Scientist: The target is a hemerythrin-like domain-containing protein from a Gammaproteobacteria bacterium: MSKYELPVLSASDMPRVAFESMNDTHFEELELINKLGASLLEGLQDKHFYDDISDKLSLWVEHTREHFANENQLMENCSFPALAVHSGEHQRVIEQLEKIQAQWLDQHQVEPLAEYVFNDWVAWFDQHVNTMDMMTAQYLSQVFPESET

The starting design is a 93-residue minibinder: NFKEEVRRIYESRLSDAETEAALRAAFPELTDAAIDILMEFLRAAAGEPSEEQAEREFERLLRIIYRGYRNMMRYVRRVRRRLRRRGGGRRRR

Co-folded model of the target and the binder:
Amino acid sequence: MSKYELPVLSASDMPRVAFESMNDTHFEELELINKLGASLLEGLQDKHFYDDISDKLSLWVEHTREHFANENQLMENCSFPALAVHSGEHQRVIEQLEKIQAQWLDQHQVEPLAEYVFNDWVAWFDQHVNTMDMMTAQYLSQVFPESET
Amino acid sequence: NFKEEVRRIYESRLSDAETEAALRAAFPELTDAAIDILMEFLRAAAGEPSEEQAEREFERLLRIIYRGYRNMMRYVRRVRRRLRRRGGGRRRR
């Protein structure tokens, strides 16, 4: 029985927030992490997939940097009161991703990367979207014209 | 209820440290992240230049906080149900 199951994160489990562009970006994230997860499962059995893992990991890390930069910009543009708190969490996670990517490139050990992707990141993403993103999106929806009372 | 408790804490004119402690005591189910965001919202309301503007901003932010709180409590209850059923060993089924 597989220790890890696809999808890494199913669309039905994706939390939705009150600001649609954030939902769009989160679904893009979902697509990338599920493709990486598939490569990781293949790499557990076959080293020929290691280059594919590296490629998918790079795409996911680059997307996550842009995802967080865009949310940070939205918060700046709307004078979100908790910008420092939310963007600080983004910075912490980017540093974490960079460390796990460097470890993969140095050691080519699939299991630690798979454990991070299937368990640690998913748990963080679920909590982050349901707490920080939920409040941020609610605030953003109030300041855009379509969200006016 | 949530809004009454947050309003009571805000109107007590506590220091930031005392306000945070009061929020954690009133809402032990909230994550550190949620408490940190709440604190920033309350500071923003208190920073308005007039009493009338501060009251208006507080009520606006309280509605936002409450909607976020309700959504987050659905998450917290989901996690609690999962842990009670499985002892917390499996995340997906």

How does it sit?

Colleague: Two binder helices meet the target. On helix 3, Ile37 and Phe41 cover the target's Phe80, Pro81, Ala82, Met132, Met135 and Tyr139. Helix 4 follows a target helix from Asp126 to Gln142, and the binder's Arg78 forms a salt bridge with that aspartate. All structures and outcomes here are predictions, and real binding may differ.

Scientist: What does I37H do to the binder?

Colleague: It is expected to hurt badly. Ile37 rests against the target's Ala82, Met132 and Met135, whereas the histidine candidate has no reliable pose. A polar ring probably suits this greasy patch poorly.

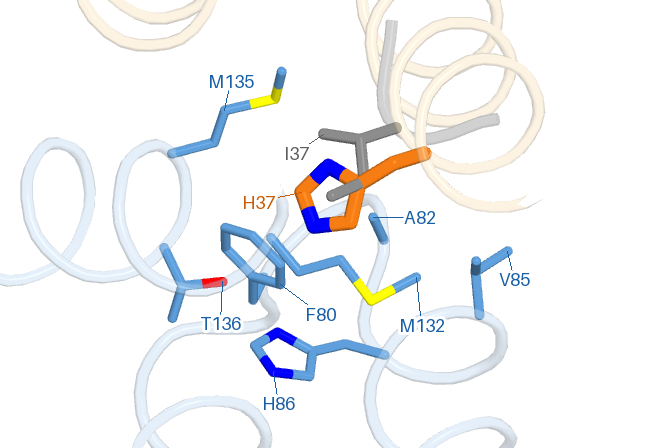
Change I37H near the target's Ala82, Met132 and Met135, with the old side chain gray, the new orange and target residues blue. Only one of the repeated predictions is pictured each time, with dashes for its possible hydrogen bonds; the discussion ignores those that don't recur across predictions.

Scientist: And I64Y?

Colleague: That is expected to hurt. Tyrosine keeps isoleucine's contacts with the target's Tyr139 and Gln142 but drops Gln138, and the binder's Leu61 loses Tyr139. The larger ring may disturb neighboring packing.

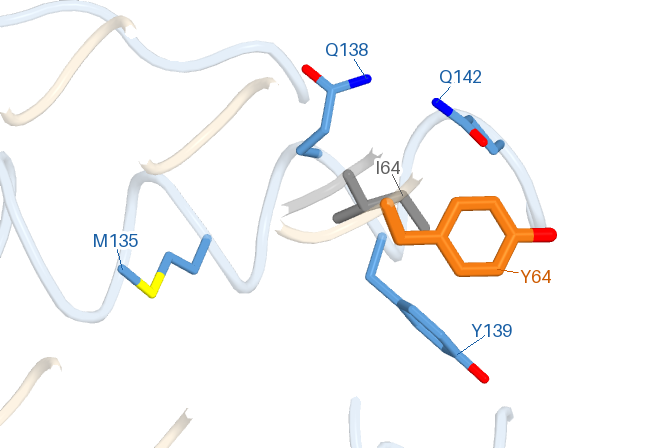
Change I64Y beside the target's Gln138, Tyr139 and Gln142.

Scientist: How about E40Q with R60H?

Colleague: The pair is expected to hurt greatly. Position 40 still meets the target's Ala82 and Val85, and position 60 still grazes Tyr139 and Gln142. Both changes remove a charge, but the contacts don't explain the drop.

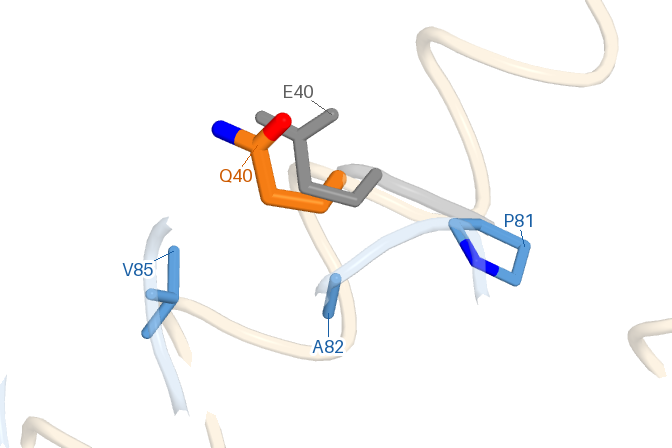
Change E40Q beside the target's Pro81, Ala82 and Val85.

Scientist: What about I64T and M72A?

Colleague: Together they are expected to hurt severely. Ile64 lies against the target's Gln138, Tyr139 and Gln142, and Met72 against Thr131. Shrinking both leaves no dependable pose, perhaps because helix 4 loses too much hydrophobic surface.

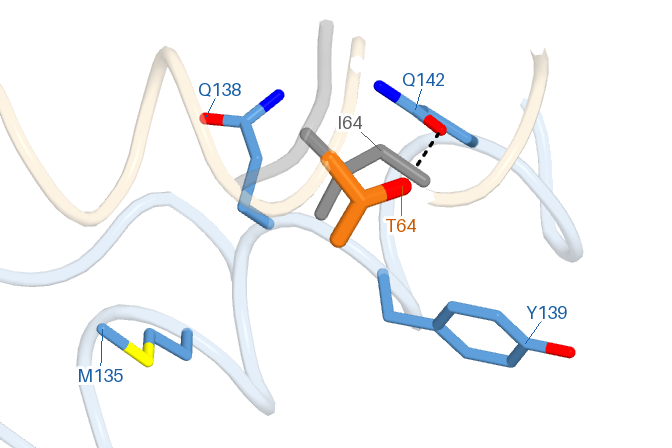
Change I64T near the target's Gln138, Tyr139 and Gln142.

Scientist: What comes of G68A?

Colleague: It is expected to help, and becomes the current lead. Glycine on helix 4 only brushes the target's Met134 and Met135, while alanine nestles against both. Its methyl group probably fills a small gap and may steady the helix.

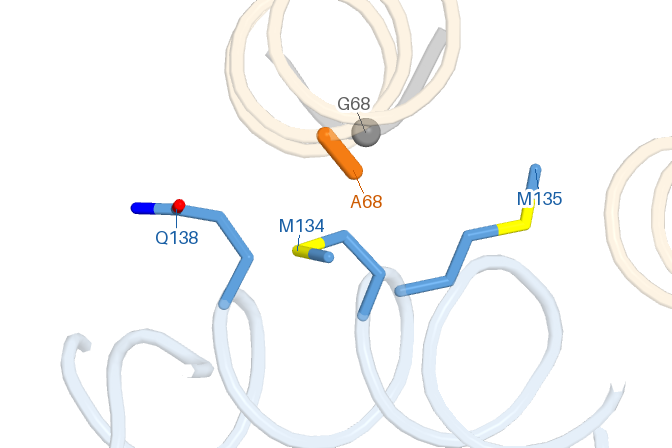
Change G68A beside the target's Met134 and Met135.

Scientist: And A33I with R67I?

Colleague: This candidate is expected to hurt. The isoleucines keep the old partners, the target's Met132 and Gln138 respectively, but the binder's Thr31 loses Thr131 and its Glu40 loses Val85. The branched side chains may shift the fit.

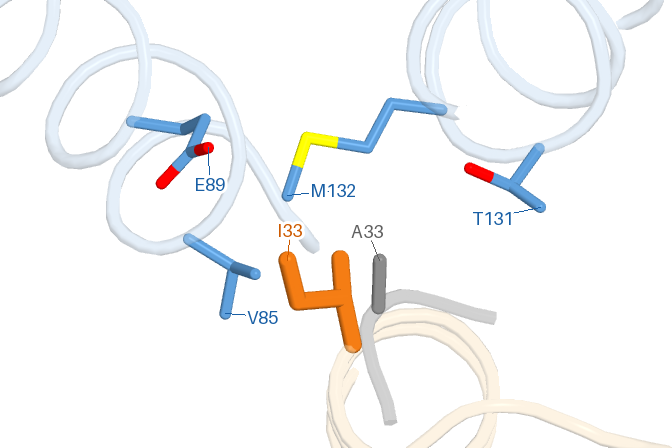
Change A33I near the target's Thr131 and Met132.

Scientist: How do I37M and N71G fare?

Colleague: They are expected to help, and both join the current lead. Met37 keeps isoleucine's three partners and adds the target's Phe80 and Val85, while the binder's Phe41 trades Pro81 for Ala82. Gly71 merely skims Met134, which asparagine leans on. Methionine's flexible reach is a plausible cause, though neither change appears alone.

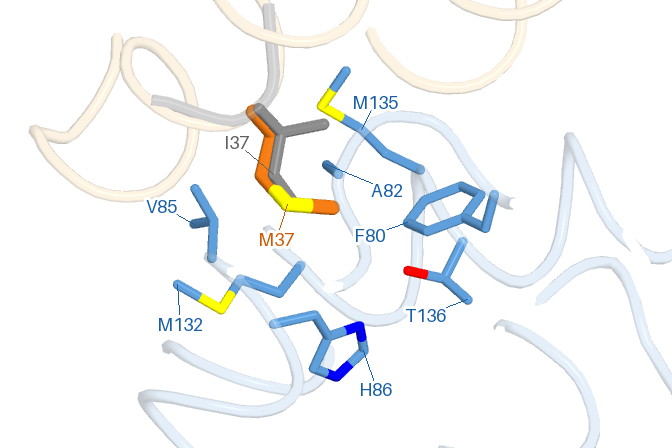
Change I37M among the target's Phe80, Ala82, Val85, Met132 and Met135.

Scientist: What about E40L, F41A and R67Y?

Colleague: They are expected to hurt heavily. No trustworthy pose remains to replace Glu40's contacts with the target's Ala82 and Val85, Arg67's with Gln138, or Phe41's with Phe80, Ala82, Met135 and Tyr139. Removing that well-connected ring is a likely contributor.

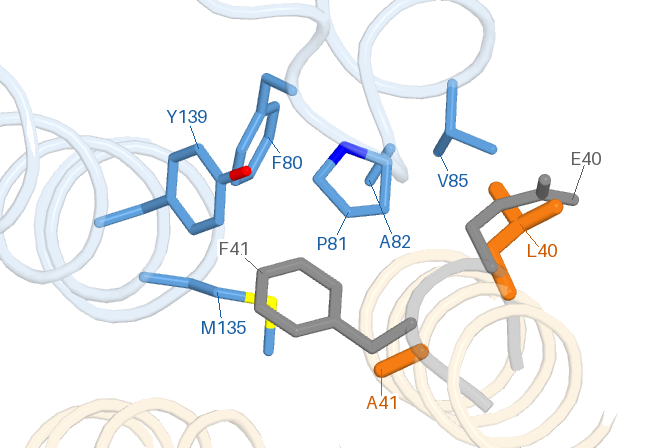
Changes F41A and E40L near the target's Phe80, Ala82, Val85 and Tyr139.

Scientist: And T31Y with I64Y?

Colleague: These are expected to make little difference, so the current lead stays. In the binder's loop, Tyr31 adds the target's Thr131 to its Gln127 contact, while Tyr64 again misses Gln138. The binder's Phe41 regains Pro81, and its Tyr75 and Arg82 gain a hydrogen bond and a salt bridge, respectively, to Asp126. Gains may offset a cost at 64.

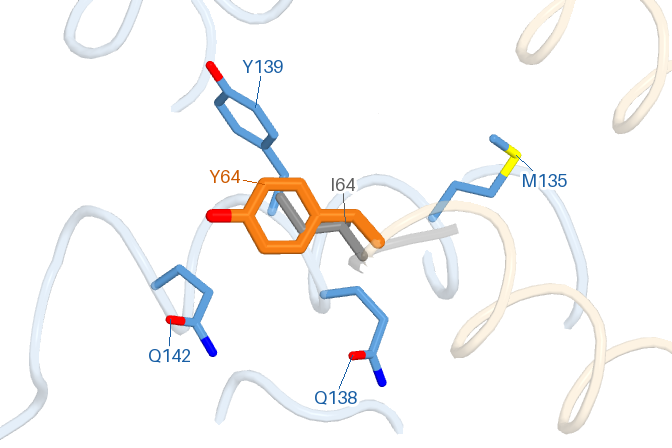
Change I64Y near the target's Gln138, Tyr139 and Gln142.

Scientist: What do M37W, R67N and R78H do?

Colleague: They are expected to hurt sharply. They replace the methionine in the hydrophobic patch and the arginines meeting the target's Gln138 and Asp126, and the pose becomes uncertain. Crowding by tryptophan or loss of the salt bridge could be responsible.

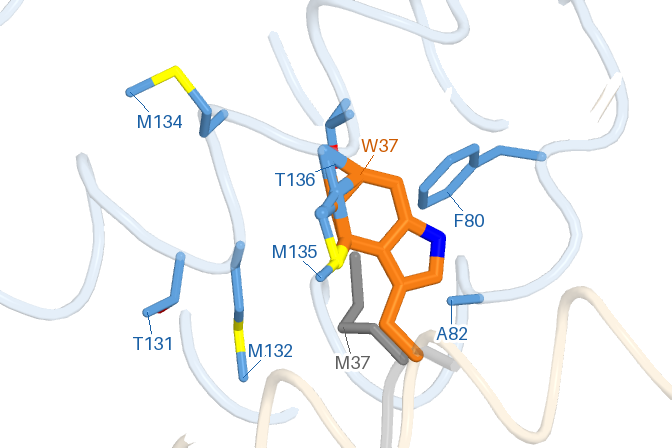
Change M37W near the target's Phe80, Ala82, Met132 and Met135.

Scientist: And A33D?

Colleague: It is expected to have little effect and isn't kept. Aspartate retains alanine's contact with the target's Met132 and hydrogen-bonds to Gln127, but sits near the negative Glu89. Attraction and repulsion may cancel.

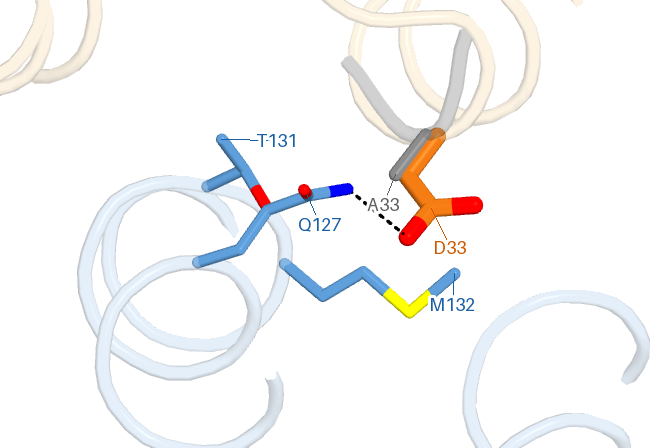
Change A33D beside the target's Gln127 and Met132.

Scientist: What about I65L with A68G?

Colleague: The pair is expected to leave things about level, and isn't adopted. Gly68 loosens contact with the target's Met134 and Met135, but Leu65 settles onto Met135, which isoleucine only grazes. The binder's Phe41 also gains Pro81, and its Arg82 pairs with Asp126. These may compensate for the missing methyl.

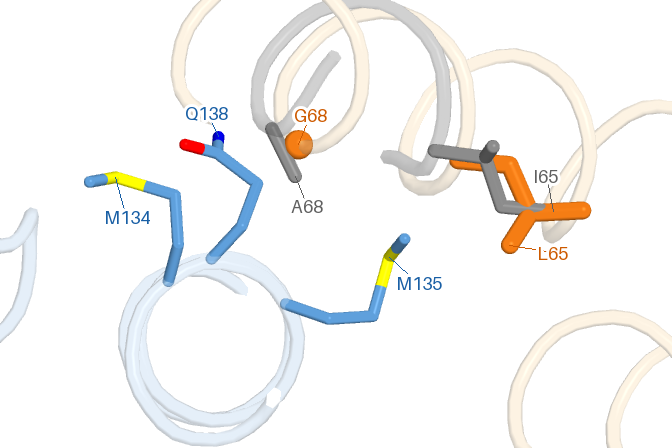
Changes A68G and I65L near the target's Met134, Met135 and Gln138.

Scientist: How about N1S, T31P and I65M?

Colleague: The trio is expected to help, and enters the current lead. Pro31 touches the target's Thr131 as well as Gln127. Position 1 still lacks a steady contact, and position 65 still only brushes Met135. The binder's Ala34 gains Thr131 and its Phe41 gains Pro81, while its Met72 loses Met134. Proline may stiffen the loop usefully, but its share can't be separated.

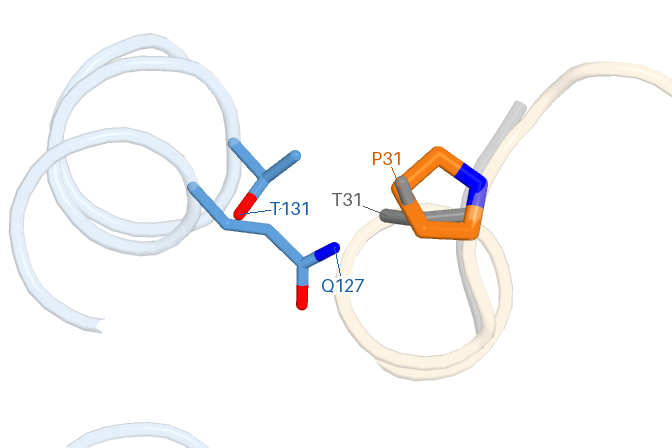
Change T31P beside the target's Gln127 and Thr131.

Scientist: And L38T?

Colleague: It is expected to be roughly neutral, so leucine stays. The shorter threonine on helix 3 scarcely reaches the target's Met135, which leucine presses against. That contact seems dispensable.

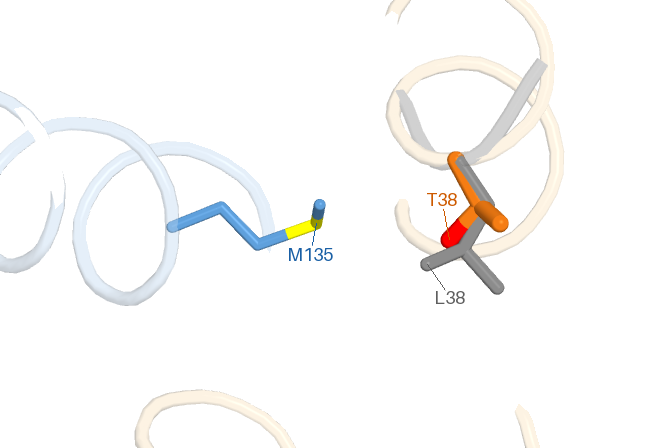
Change L38T beside the target's Met135.

Scientist: What of A34E, M37E and R78L?

Colleague: They are expected to hurt a great deal. Glutamates replace the alanine against the target's Thr131 and the methionine in the hydrophobic patch, while leucine cannot form a salt bridge with Asp126. No convincing pose emerges, possibly because burying charge is costly.

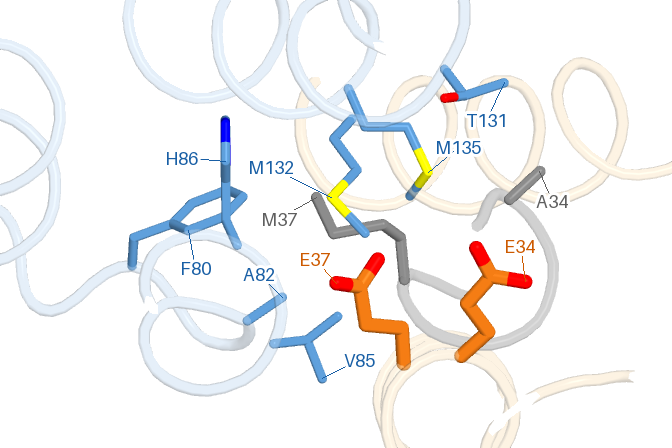
Changes M37E and A34E, laid onto the earlier design's pose, near the target's Phe80, Thr131, Met132 and Met135.

Scientist: Which design comes out best?

Colleague: The one carrying N1S, T31P, I37M, I65M, G68A and N71G. It is predicted to be far better than the start, with a confidently modelled interface.

Its sequence is: SFKEEVRRIYESRLSDAETEAALRAAFPELPDAAIDMLMEFLRAAAGEPSEEQAEREFERLLRIMYRAYRGMMRYVRRVRRRLRRRGGGRRRR

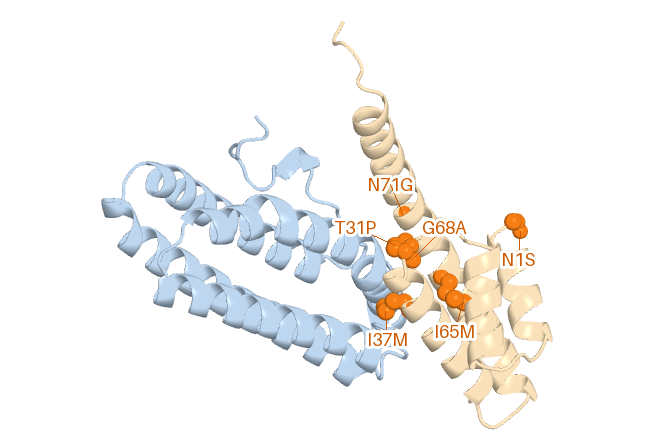
The final complex, with the target pale blue, the binder pale orange and side chains that differ from the start as orange spheres.

Scientist: So what does this target want from a binder?

Colleague: The predictions favor hydrophobic coverage of the target's Phe80, Ala82, Met132, Met135 and Tyr139. On the binder, that means flexible methionine at 37, aromatic phenylalanine at 41, isoleucine at 64 and small alanine at 68. The best design also has proline at 31, methionine at 72 and arginine at 78 facing the target's Asp126, though those positions only vary alongside others. Positions 33 and 38 tolerate some polarity.

The predictions argue against histidine at 37 and, less firmly, tyrosine at 64. Combined changes also counsel caution about bulk or charge at 37, shrinking 41 or both 64 and 72, removing the charges at 40 and 60 together, and giving up the salt bridge at 78.